Target, the BRCT domain of Thermus thermophilus DNA ligase: KGGEALKGLTFVITGELSRPREEVKALLRRLGAKVTDSVSRKTSYLVVGENPGSKLEKARALGVPTLTEEELYRLLEARTGKKAEELV

Starting binder, a nanobody: EVQLVESGGGLVQPGGSLRLSCAASGFTDEDLLMYWVRQAPGKGLEWVSEINAELGTTKYPDSVKGRFTISRDNAKNTLYLQMNSLRPEDTAVYYCAKVTLTSGGEVEDYRGQGTLVTVSS

Predicted starting complex, target first:
């Protein structure tokens, strides 16, 4: 269901998003994802906002894919079958 | 055994076109990303295109945007890079690459052996 749409995925967020970071983290966790503060080989995606720091360089070094904030919501819509405005 | 095999490189005149192919085999983990990087003589690796496995969205750096197109054929497990309006500075070894997600939740980044593209008169 929607509550497990992101099961098995781990996200890290870097930079500034259009929504408060803590709201985005809560949404991801509500959909079954883990959200951590550091990029590692356990990180499925790095969500990249404005003015990202060293986390972006670490993600590239470890081969961790990145998502823009828009791509994140597209991913959530694909996995849940719901529009982004319904999820937030 | 997982494999990525590039082909389609060669010598081409400035302004010409080439299409690179990348055949993937042996992969059983979930795909997250497929991409192309290149290495020009004496330089480091430069990312030149990517396609998100789930979303199908593509990204390009300004250096190739409008000239290069990444695409895939999931039925054939093949990734392509169409390169148009080639310039001498596009001369490089081009590598196909893929990122997967293991059942243990780790990402793995794989890269082929490369195919040489030379753009010269």
């Amino acid at each position: 269901k929607g509550g497990e749409a992101l099961k098995g995925l781990t996200f890290v967020i870097t930079g500034e998003l259009s929504r408060p970071r803590e709201e985005v983290k809560a949404l991801l966790r509500r959909l079954g994802a883990k959200v951590t503060d550091s990029v590692s080989r356990k990180t499925s995606y790095l969500v990249v906002g404005e003015n990202p720091g060293s986390k972006l360089e670490k993600a590239r070094a470890l081969g961790v894919p990145t998502l823009t904030e828009e791509e994140l919501y597209r991913l959530l819509e694909a996995r849940t079958g719901k529009k982004a405005e319904e999820l937030v | 055994e997982v494999q990525l095999v590039e082909s389609g490189g060669g010598l081409v005149q400035p302004g010409g076109s080439l299409r690179l192919s990348c055949a993937a085999s042996g992969f059983t983990d979930e795909d997250l990303l497929m991409y192309w990087v290149r290495q020009a003589p004496g330089k480091g690796l430069e990312w030149v295109s990517e396609i998100n496995a789930e979303l199908g969205t593509t990204k390009y750096p300004d250096s190739v945007k409008g000239r290069f197109t990444i695409s895939r054929d999931n039925a054939k497990n093949t990734l392509y890079l169409q390169m148009n309006s080639l310039r001498p500075e596009d001369t490089a070894v081009y590598y196909c690459a893929k990122v997967t997600l293991t059942s243990g939740g780790e990402v793995e980044d794989y890269r082929g052996q490369g195919t040489l593209v030379t753009v010269s008169s």

Residues are numbered sequentially along each chain, not by an antibody scheme. The site has a helical part, where target Glu71, Arg74, Leu75 and Arg79 mainly face the binder's CDR2, and a loop part, where target Arg41 to Ser44 and Gly63 to Pro65 meet CDR1 and CDR3.

All structures and binding outcomes here are computed predictions, not laboratory measurements. Each round mutates the baseline, the best design so far, and only a predicted improvement replaces it.

## Round 1: Positions 55, 59, 107

After Leu55, Lys59 and Val107 each change to Tyr, the binder likely binds far more loosely. Leu55 had nestled against target Glu71, Arg74 and Leu75, Lys59 had paired with Glu71, and Val107 had held Arg41 backbone to backbone. The rings may fit poorly, but no reliable pose emerges to show it.

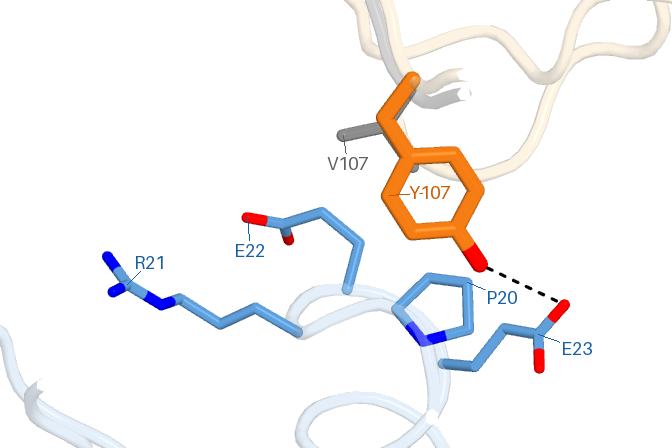
Val107 (gray) to Tyr (orange), with target Pro20 to Glu23 (blue) and the old binder overlaid on the new pose. Only one of the repeated predictions is pictured each time, with dashes for its possible hydrogen bonds; the text counts only contacts that most of the models share.

## Round 2: Positions 99, 100, 109

With Val99 to Arg, Thr100 to Val and Asp109 to Ser, predicted affinity stays about level with the baseline. Arg99 trades packing against target Gly63 and Pro65 for Val64 contact and hydrogen bonds to the Arg41, Thr43 and Gly63 backbones. Losses may offset this: Ser109 leaves target Gly63, and binder Thr57 releases target Glu71.

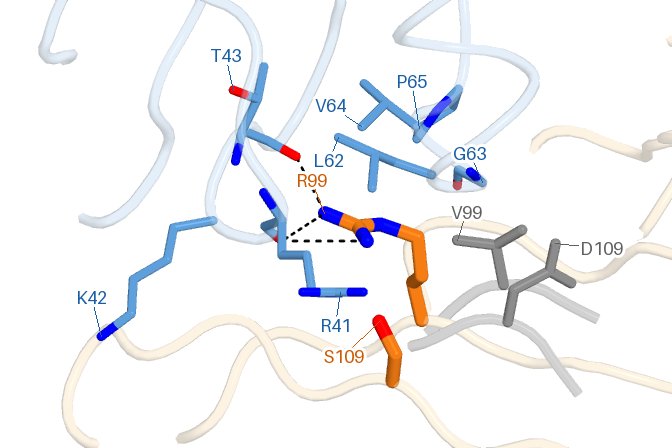
Val99 to Arg and Asp109 to Ser, near target Arg41, Thr43 and Gly63.

## Round 3: Positions 100, 104, 107

Once Thr100 to Val, Gly104 to Asp and Val107 to Thr are introduced, modelled binding is neither tighter nor weaker. Thr107 adds hydrogen bonding to target Arg41, while position 104 loses its bond to target Lys42, plausibly an even exchange. Position 100 has no lasting contact.

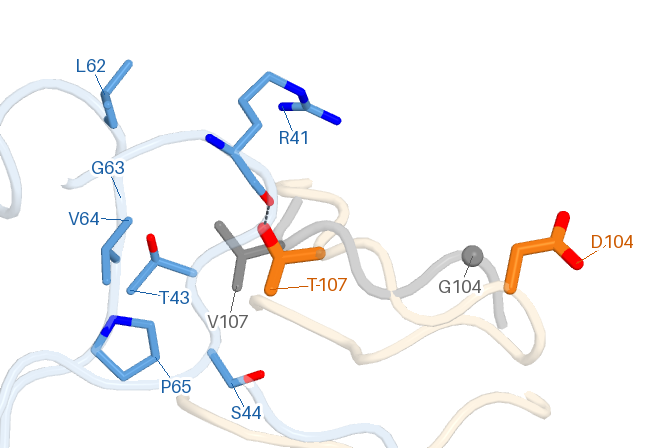
Val107 to Thr and Gly104 to Asp, near target Arg41 and Thr43.

## Round 4: Position 106

After Glu106 to Tyr, the binder is predicted, with some doubt, to bind more loosely. Glu106 lay against target Arg41 and Lys42, whereas Tyr finds no steady partner. An acid probably suits these positive neighbours better.

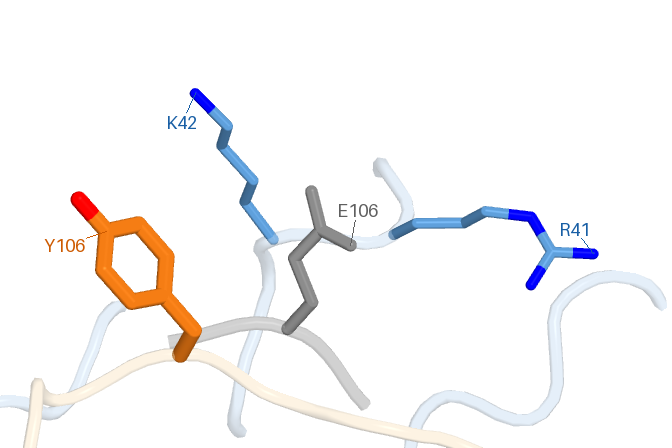
Glu106 to Tyr, with target Arg41 and Lys42.

## Round 5: Positions 54, 55, 59

With Glu54 to Trp, Leu55 to Glu and Lys59 to Ser, computed affinity sinks far below the baseline. The side chains that formed salt bridges to target Arg79 and Glu71 are gone, and Glu55 could repel target Glu71. The pose is too uncertain to confirm this.

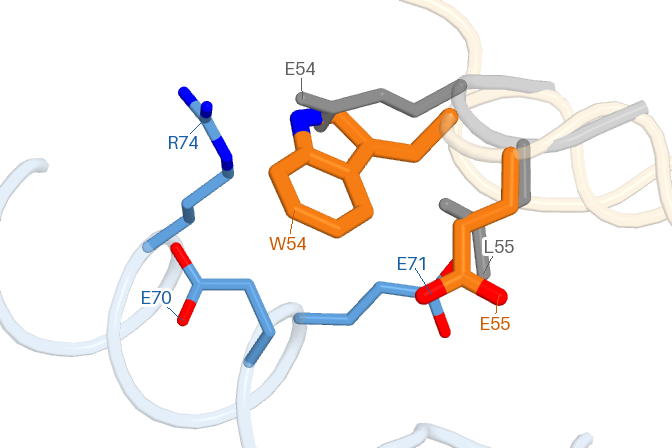
Glu54 to Trp and Leu55 to Glu, old binder overlaid on the new pose, with target Glu70, Glu71 and Arg74.

## Round 6: Positions 33, 55, 109

Once Leu33 to Arg, Leu55 to Ile and Asp109 to Thr are introduced, the binder is expected to be much weaker. The original residues rested on target Pro65, the helix and Gly63, respectively. Without a dependable pose, the cause stays open.

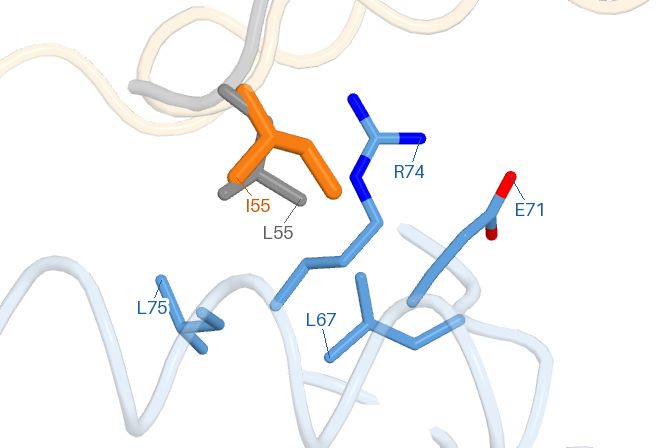
Leu55 to Ile, with target Leu67, Glu71, Arg74 and Leu75.

## Round 7: Positions 30, 32, 57

After Glu30 to Ile, Leu32 to Ile and Thr57 to Tyr, predicted binding is far looser. Ile cannot replace Glu30's salt bridge to target Arg79, and Tyr may be too long to copy Thr57's hydrogen bond to target Glu71. Leu32 had touched target Ser44 and Pro65. The new contacts cannot be placed reliably.

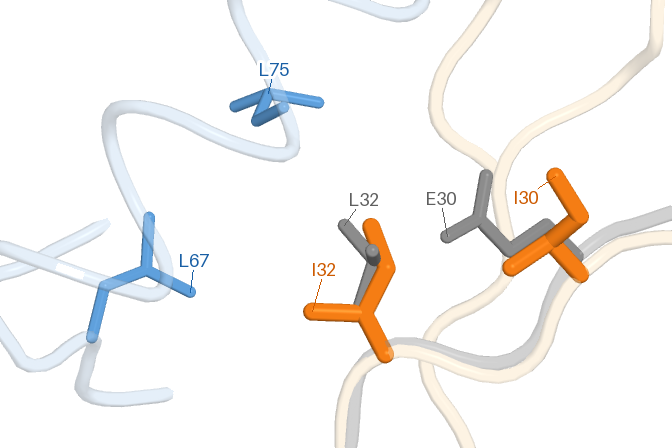
Leu32 to Ile and Glu30 to Ile, old binder overlaid on the new pose, with target Leu67 and Leu75.

## Round 8: Positions 34, 99, 109

With Met34 to Glu, Val99 to Thr and Asp109 to Pro, predicted affinity rises above the baseline. Thr resembles Val but carries a hydroxyl, and it stays against target Gly63 while hydrogen bonding to its backbone. Pro109 only grazes target Leu62, and position 34 makes no steady contact. No single mutation can be credited, and all three carry forward.

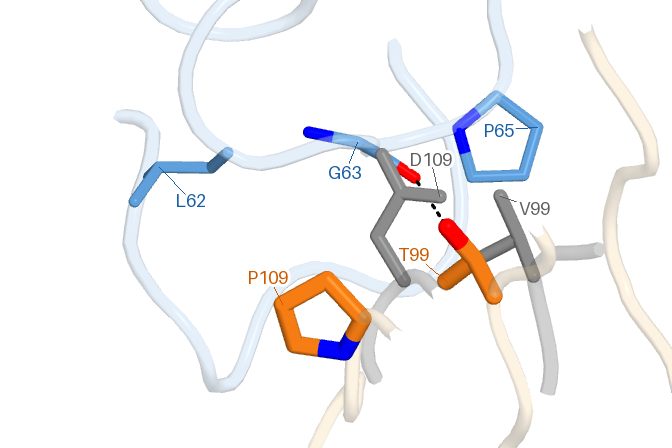
Val99 to Thr and Asp109 to Pro, with target Leu62, Gly63 and Pro65.

## Round 9: Position 107

Once Val107 to Trp is introduced, the modelled binder becomes much weaker. Val bonded to the backbone of target Arg41; Trp also bonds to Ser40 and Thr43 and reaches Leu62 and Val64. However, binder Glu106 loses its salt bridge to target Arg41, and binder Leu32 and Thr99 lose packing. The large ring may gain its contacts at their expense.

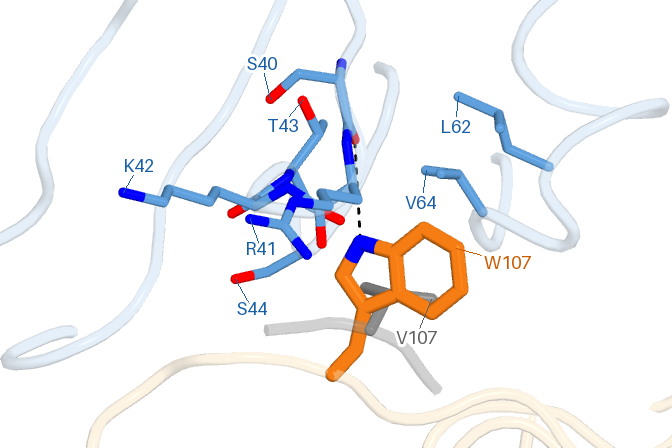
Val107 to Trp, with target Ser40 to Ser44, Leu62 and Val64.

## Round 10: Position 59

After Lys59 to Thr, the binder is predicted to bind more loosely. Lys hydrogen bonded to target Thr66 and formed a salt bridge with Glu71, while Thr holds neither. This lone mutation suggests that length and positive charge matter here.

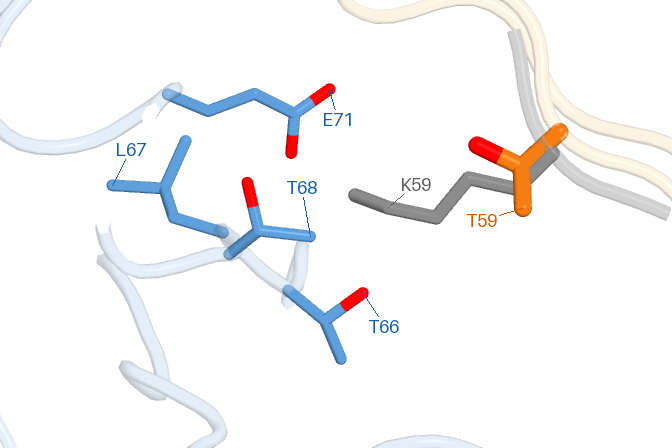
Lys59 to Thr, with target Thr66 and Glu71.

## Round 11: Positions 33, 34, 99

With Leu33 to Asn, Glu34 to Met and Thr99 to Phe, computed affinity falls far below the baseline. Position 33 moves from target Pro65 to a hydrogen bond with Thr66, and position 99 from target Gly63 to Pro65. The whole binder docks differently, which obscures each mutation's role.

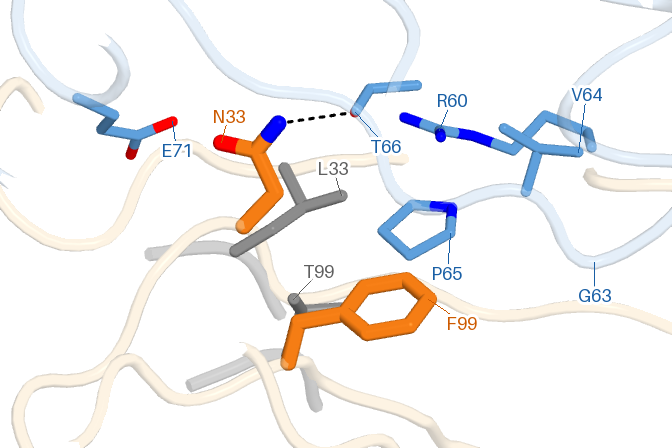
Leu33 to Asn and Thr99 to Phe, old binder overlaid on the new pose, with target Gly63 to Thr66.

## Round 12: Position 108

Once Glu108 to Leu is introduced, expected binding is about unchanged. Binder positions 108 and 106 both lose salt bridges to target Arg41, while binder Leu32 reaches target Tyr45 and binder Glu50 bonds to target Thr66. Those bridges seem dispensable, or at least replaceable.

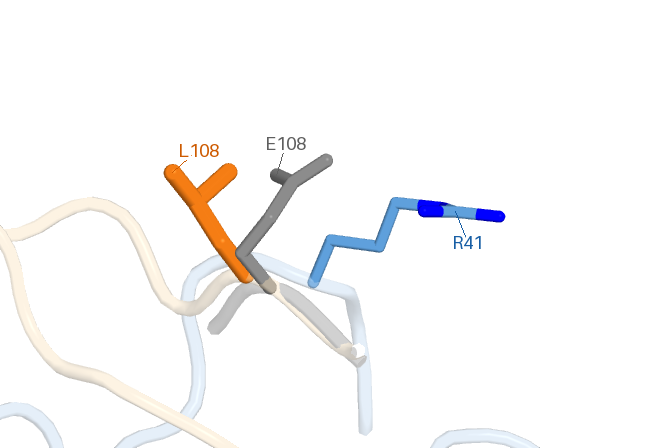
Glu108 to Leu, with target Arg41.

## Round 13: Positions 32, 33, 54

After Leu32 to Val, Leu33 to Ile and Glu54 to Val, modelled binding is far looser. Both CDR1 residues still touch target Pro65, and Val54 keeps target Leu75. But target Arg79 loses its salt bridges to binder Glu54 and Glu30, and binder Glu106 loses its own. Lost charge pairing is a plausible cause.

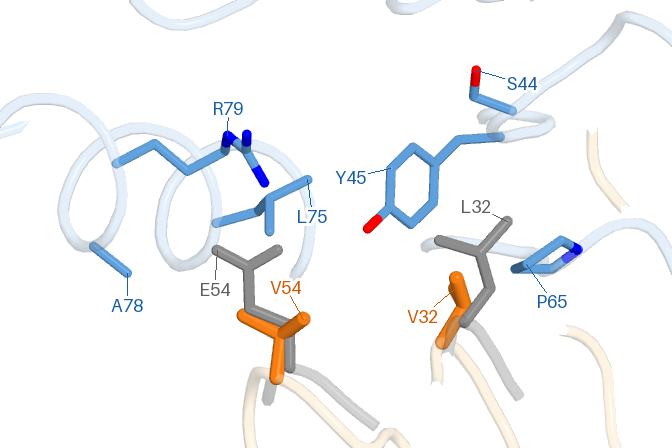
Glu54 to Val and Leu32 to Val, with target Pro65, Leu75 and Arg79.

## Round 14: Positions 33, 52, 109

With Leu33 to Asn, Asn52 to Leu and Pro109 to Asp, predicted affinity climbs above the baseline. Asn33 keeps the contact with target Pro65, while Leu52 and Asp109 only brush the target. Binder Glu50 gains hydrogen bonds to target Thr66, so the benefit may be indirect. All three mutations are kept.

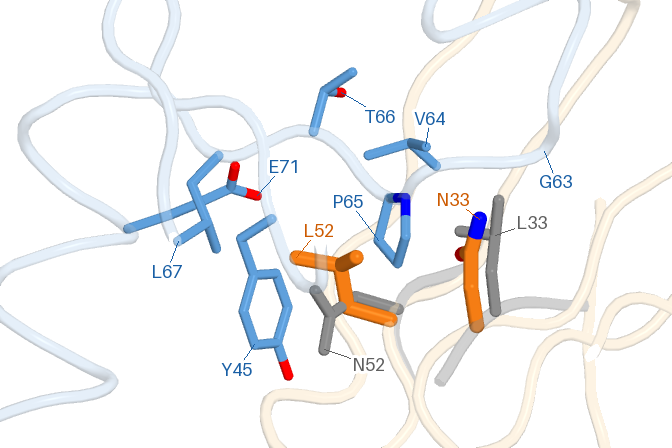
Leu33 to Asn and Asn52 to Leu, with target Pro65, Thr66 and Leu67.

## Round 15: Positions 33, 50, 105

Once Asn33 to Met, Glu50 to Tyr and Gly105 to Tyr are introduced, the binder is predicted to become much weaker. Met33 stays on target Pro65, and Tyr105 settles against target Gly8. Tyr50 preserves the bonds to target Thr66 but not Glu50's salt bridge to target Arg60, possibly the costly loss.

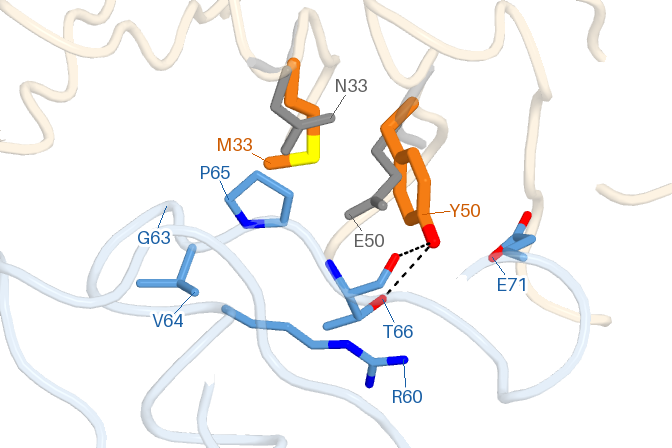
Glu50 to Tyr and Asn33 to Met, with target Arg60, Pro65 and Thr66.

## Round 16: Position 99

After Thr99 to Phe, the binder is expected to bind slightly tighter, and this becomes the baseline. Thr's bond to the target Gly63 backbone gives way to a ring covering target Ser44, Gly63, Val64 and Pro65, while binder Asn33 takes over bonding to that backbone. The same mutation was part of a large predicted loss in round 11, so its surroundings probably matter.

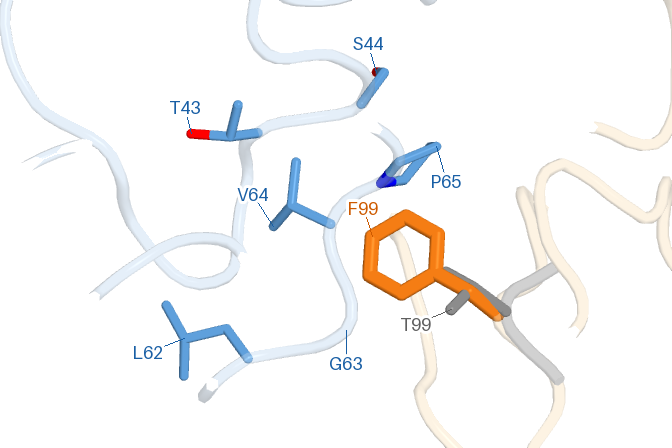
Thr99 to Phe, with target Ser44 and Gly63 to Pro65.

## Round 17: Positions 35, 54, 107

With Tyr35 to Gln, Glu54 to Trp and Val107 to Glu, computed affinity drops far below the baseline. Gln35 and Glu107 add hydrogen bonds to target Gly63 and Ser44, respectively. Trp54 lies against target Leu67, Arg74 and Leu75 but forfeits the Arg79 salt bridge, which the new contacts may not repay.

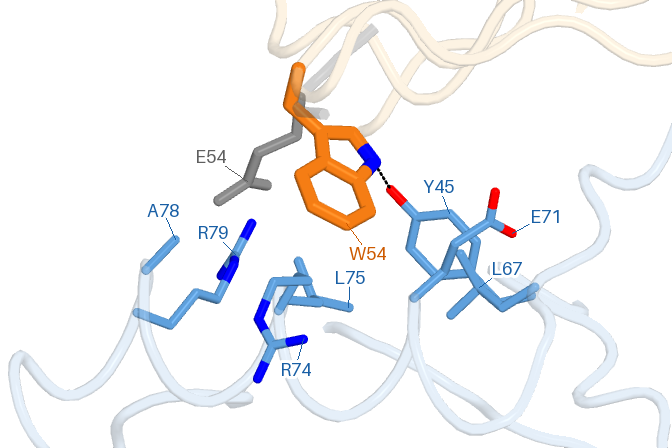
Glu54 to Trp, with target Tyr45, Leu75 and Arg79.

## Round 18: Positions 35, 59, 99

Once Tyr35 to Thr, Lys59 to Arg and Phe99 to Leu are introduced, the modelled binder becomes far weaker. The smaller Thr35 loses target Gly63, and Leu99 retains only target Pro65. Arg59 still pairs with target Glu71 but sits near the like-charged target Arg60, which loses its bridge to binder Glu50. Repulsion and thinner packing may both contribute.

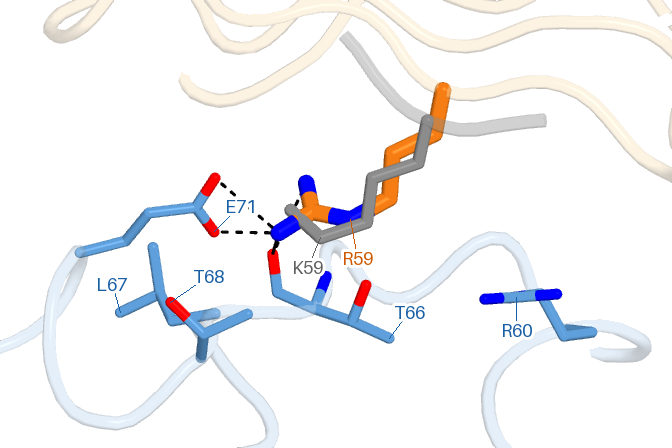
Lys59 to Arg, with target Arg60, Thr66 and Glu71.

## Round 19: Positions 33, 54, 59

After Asn33 to Phe, Glu54 to Val and Lys59 to Tyr, predicted binding is far looser. The replaced side chains made polar links to target Gly63, Arg79 and Glu71, respectively. Their loss is a plausible cause, though there is no trustworthy pose to inspect.

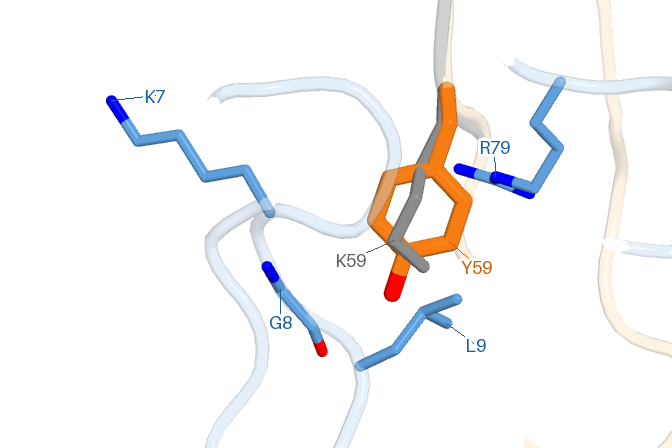
Lys59 to Tyr, old binder overlaid on the new pose, with target Lys7 to Leu9 and Arg79.

## The resulting design

The best design is that of round 16: EVQLVESGGGLVQPGGSLRLSCAASGFTDEDLNEYWVRQAPGKGLEWVSEILAELGTTKYPDSVKGRFTISRDNAKNTLYLQMNSLRPEDTAVYYCAKFTLTSGGEVEDYRGQGTLVTVSS

Its net mutations are Leu33 to Asn, Met34 to Glu, Asn52 to Leu and Val99 to Phe. It is predicted to bind far better than the start, through a confidently modelled interface.

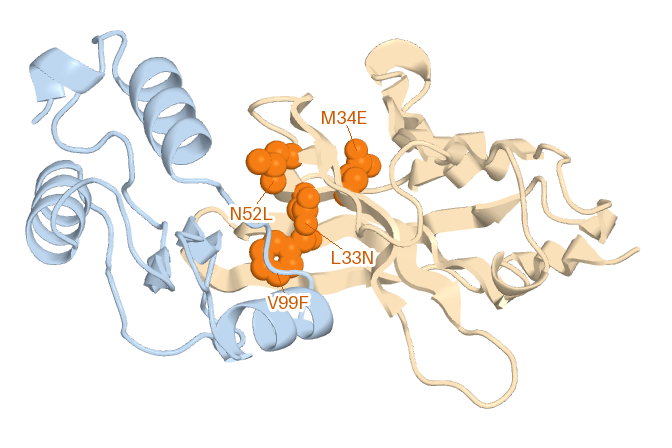
The final complex, with the target pale blue, the binder pale orange and side chains that differ from the start as orange spheres.

## What this target wants

The predictions favor complementary charges facing the target's helices: binder Glu30 and Glu54 for target Arg79, binder Glu50 for target Arg60, and binder Lys59, supported by Thr57, for target Glu71. Of these, only Lys59 is tested alone. Binder Leu55 supplies nonpolar packing alongside them.

Against the target loop from Gly63 to Pro65, they favor close packing from binder Phe99, Tyr35 and Leu52, with a small hydrogen bond donor such as Asn33 for the loop's backbone. Salt bridges to target Arg41 appear less important.

The predictions argue against Trp at binder position 107 and a short, neutral residue at 59. Combined mutations also caution against removing the acids at 50 and 54, replacing Leu55, or crowding target Arg60 with positive charge. Extra contacts from a bulky side chain are seldom favored when they cost established charge pairs.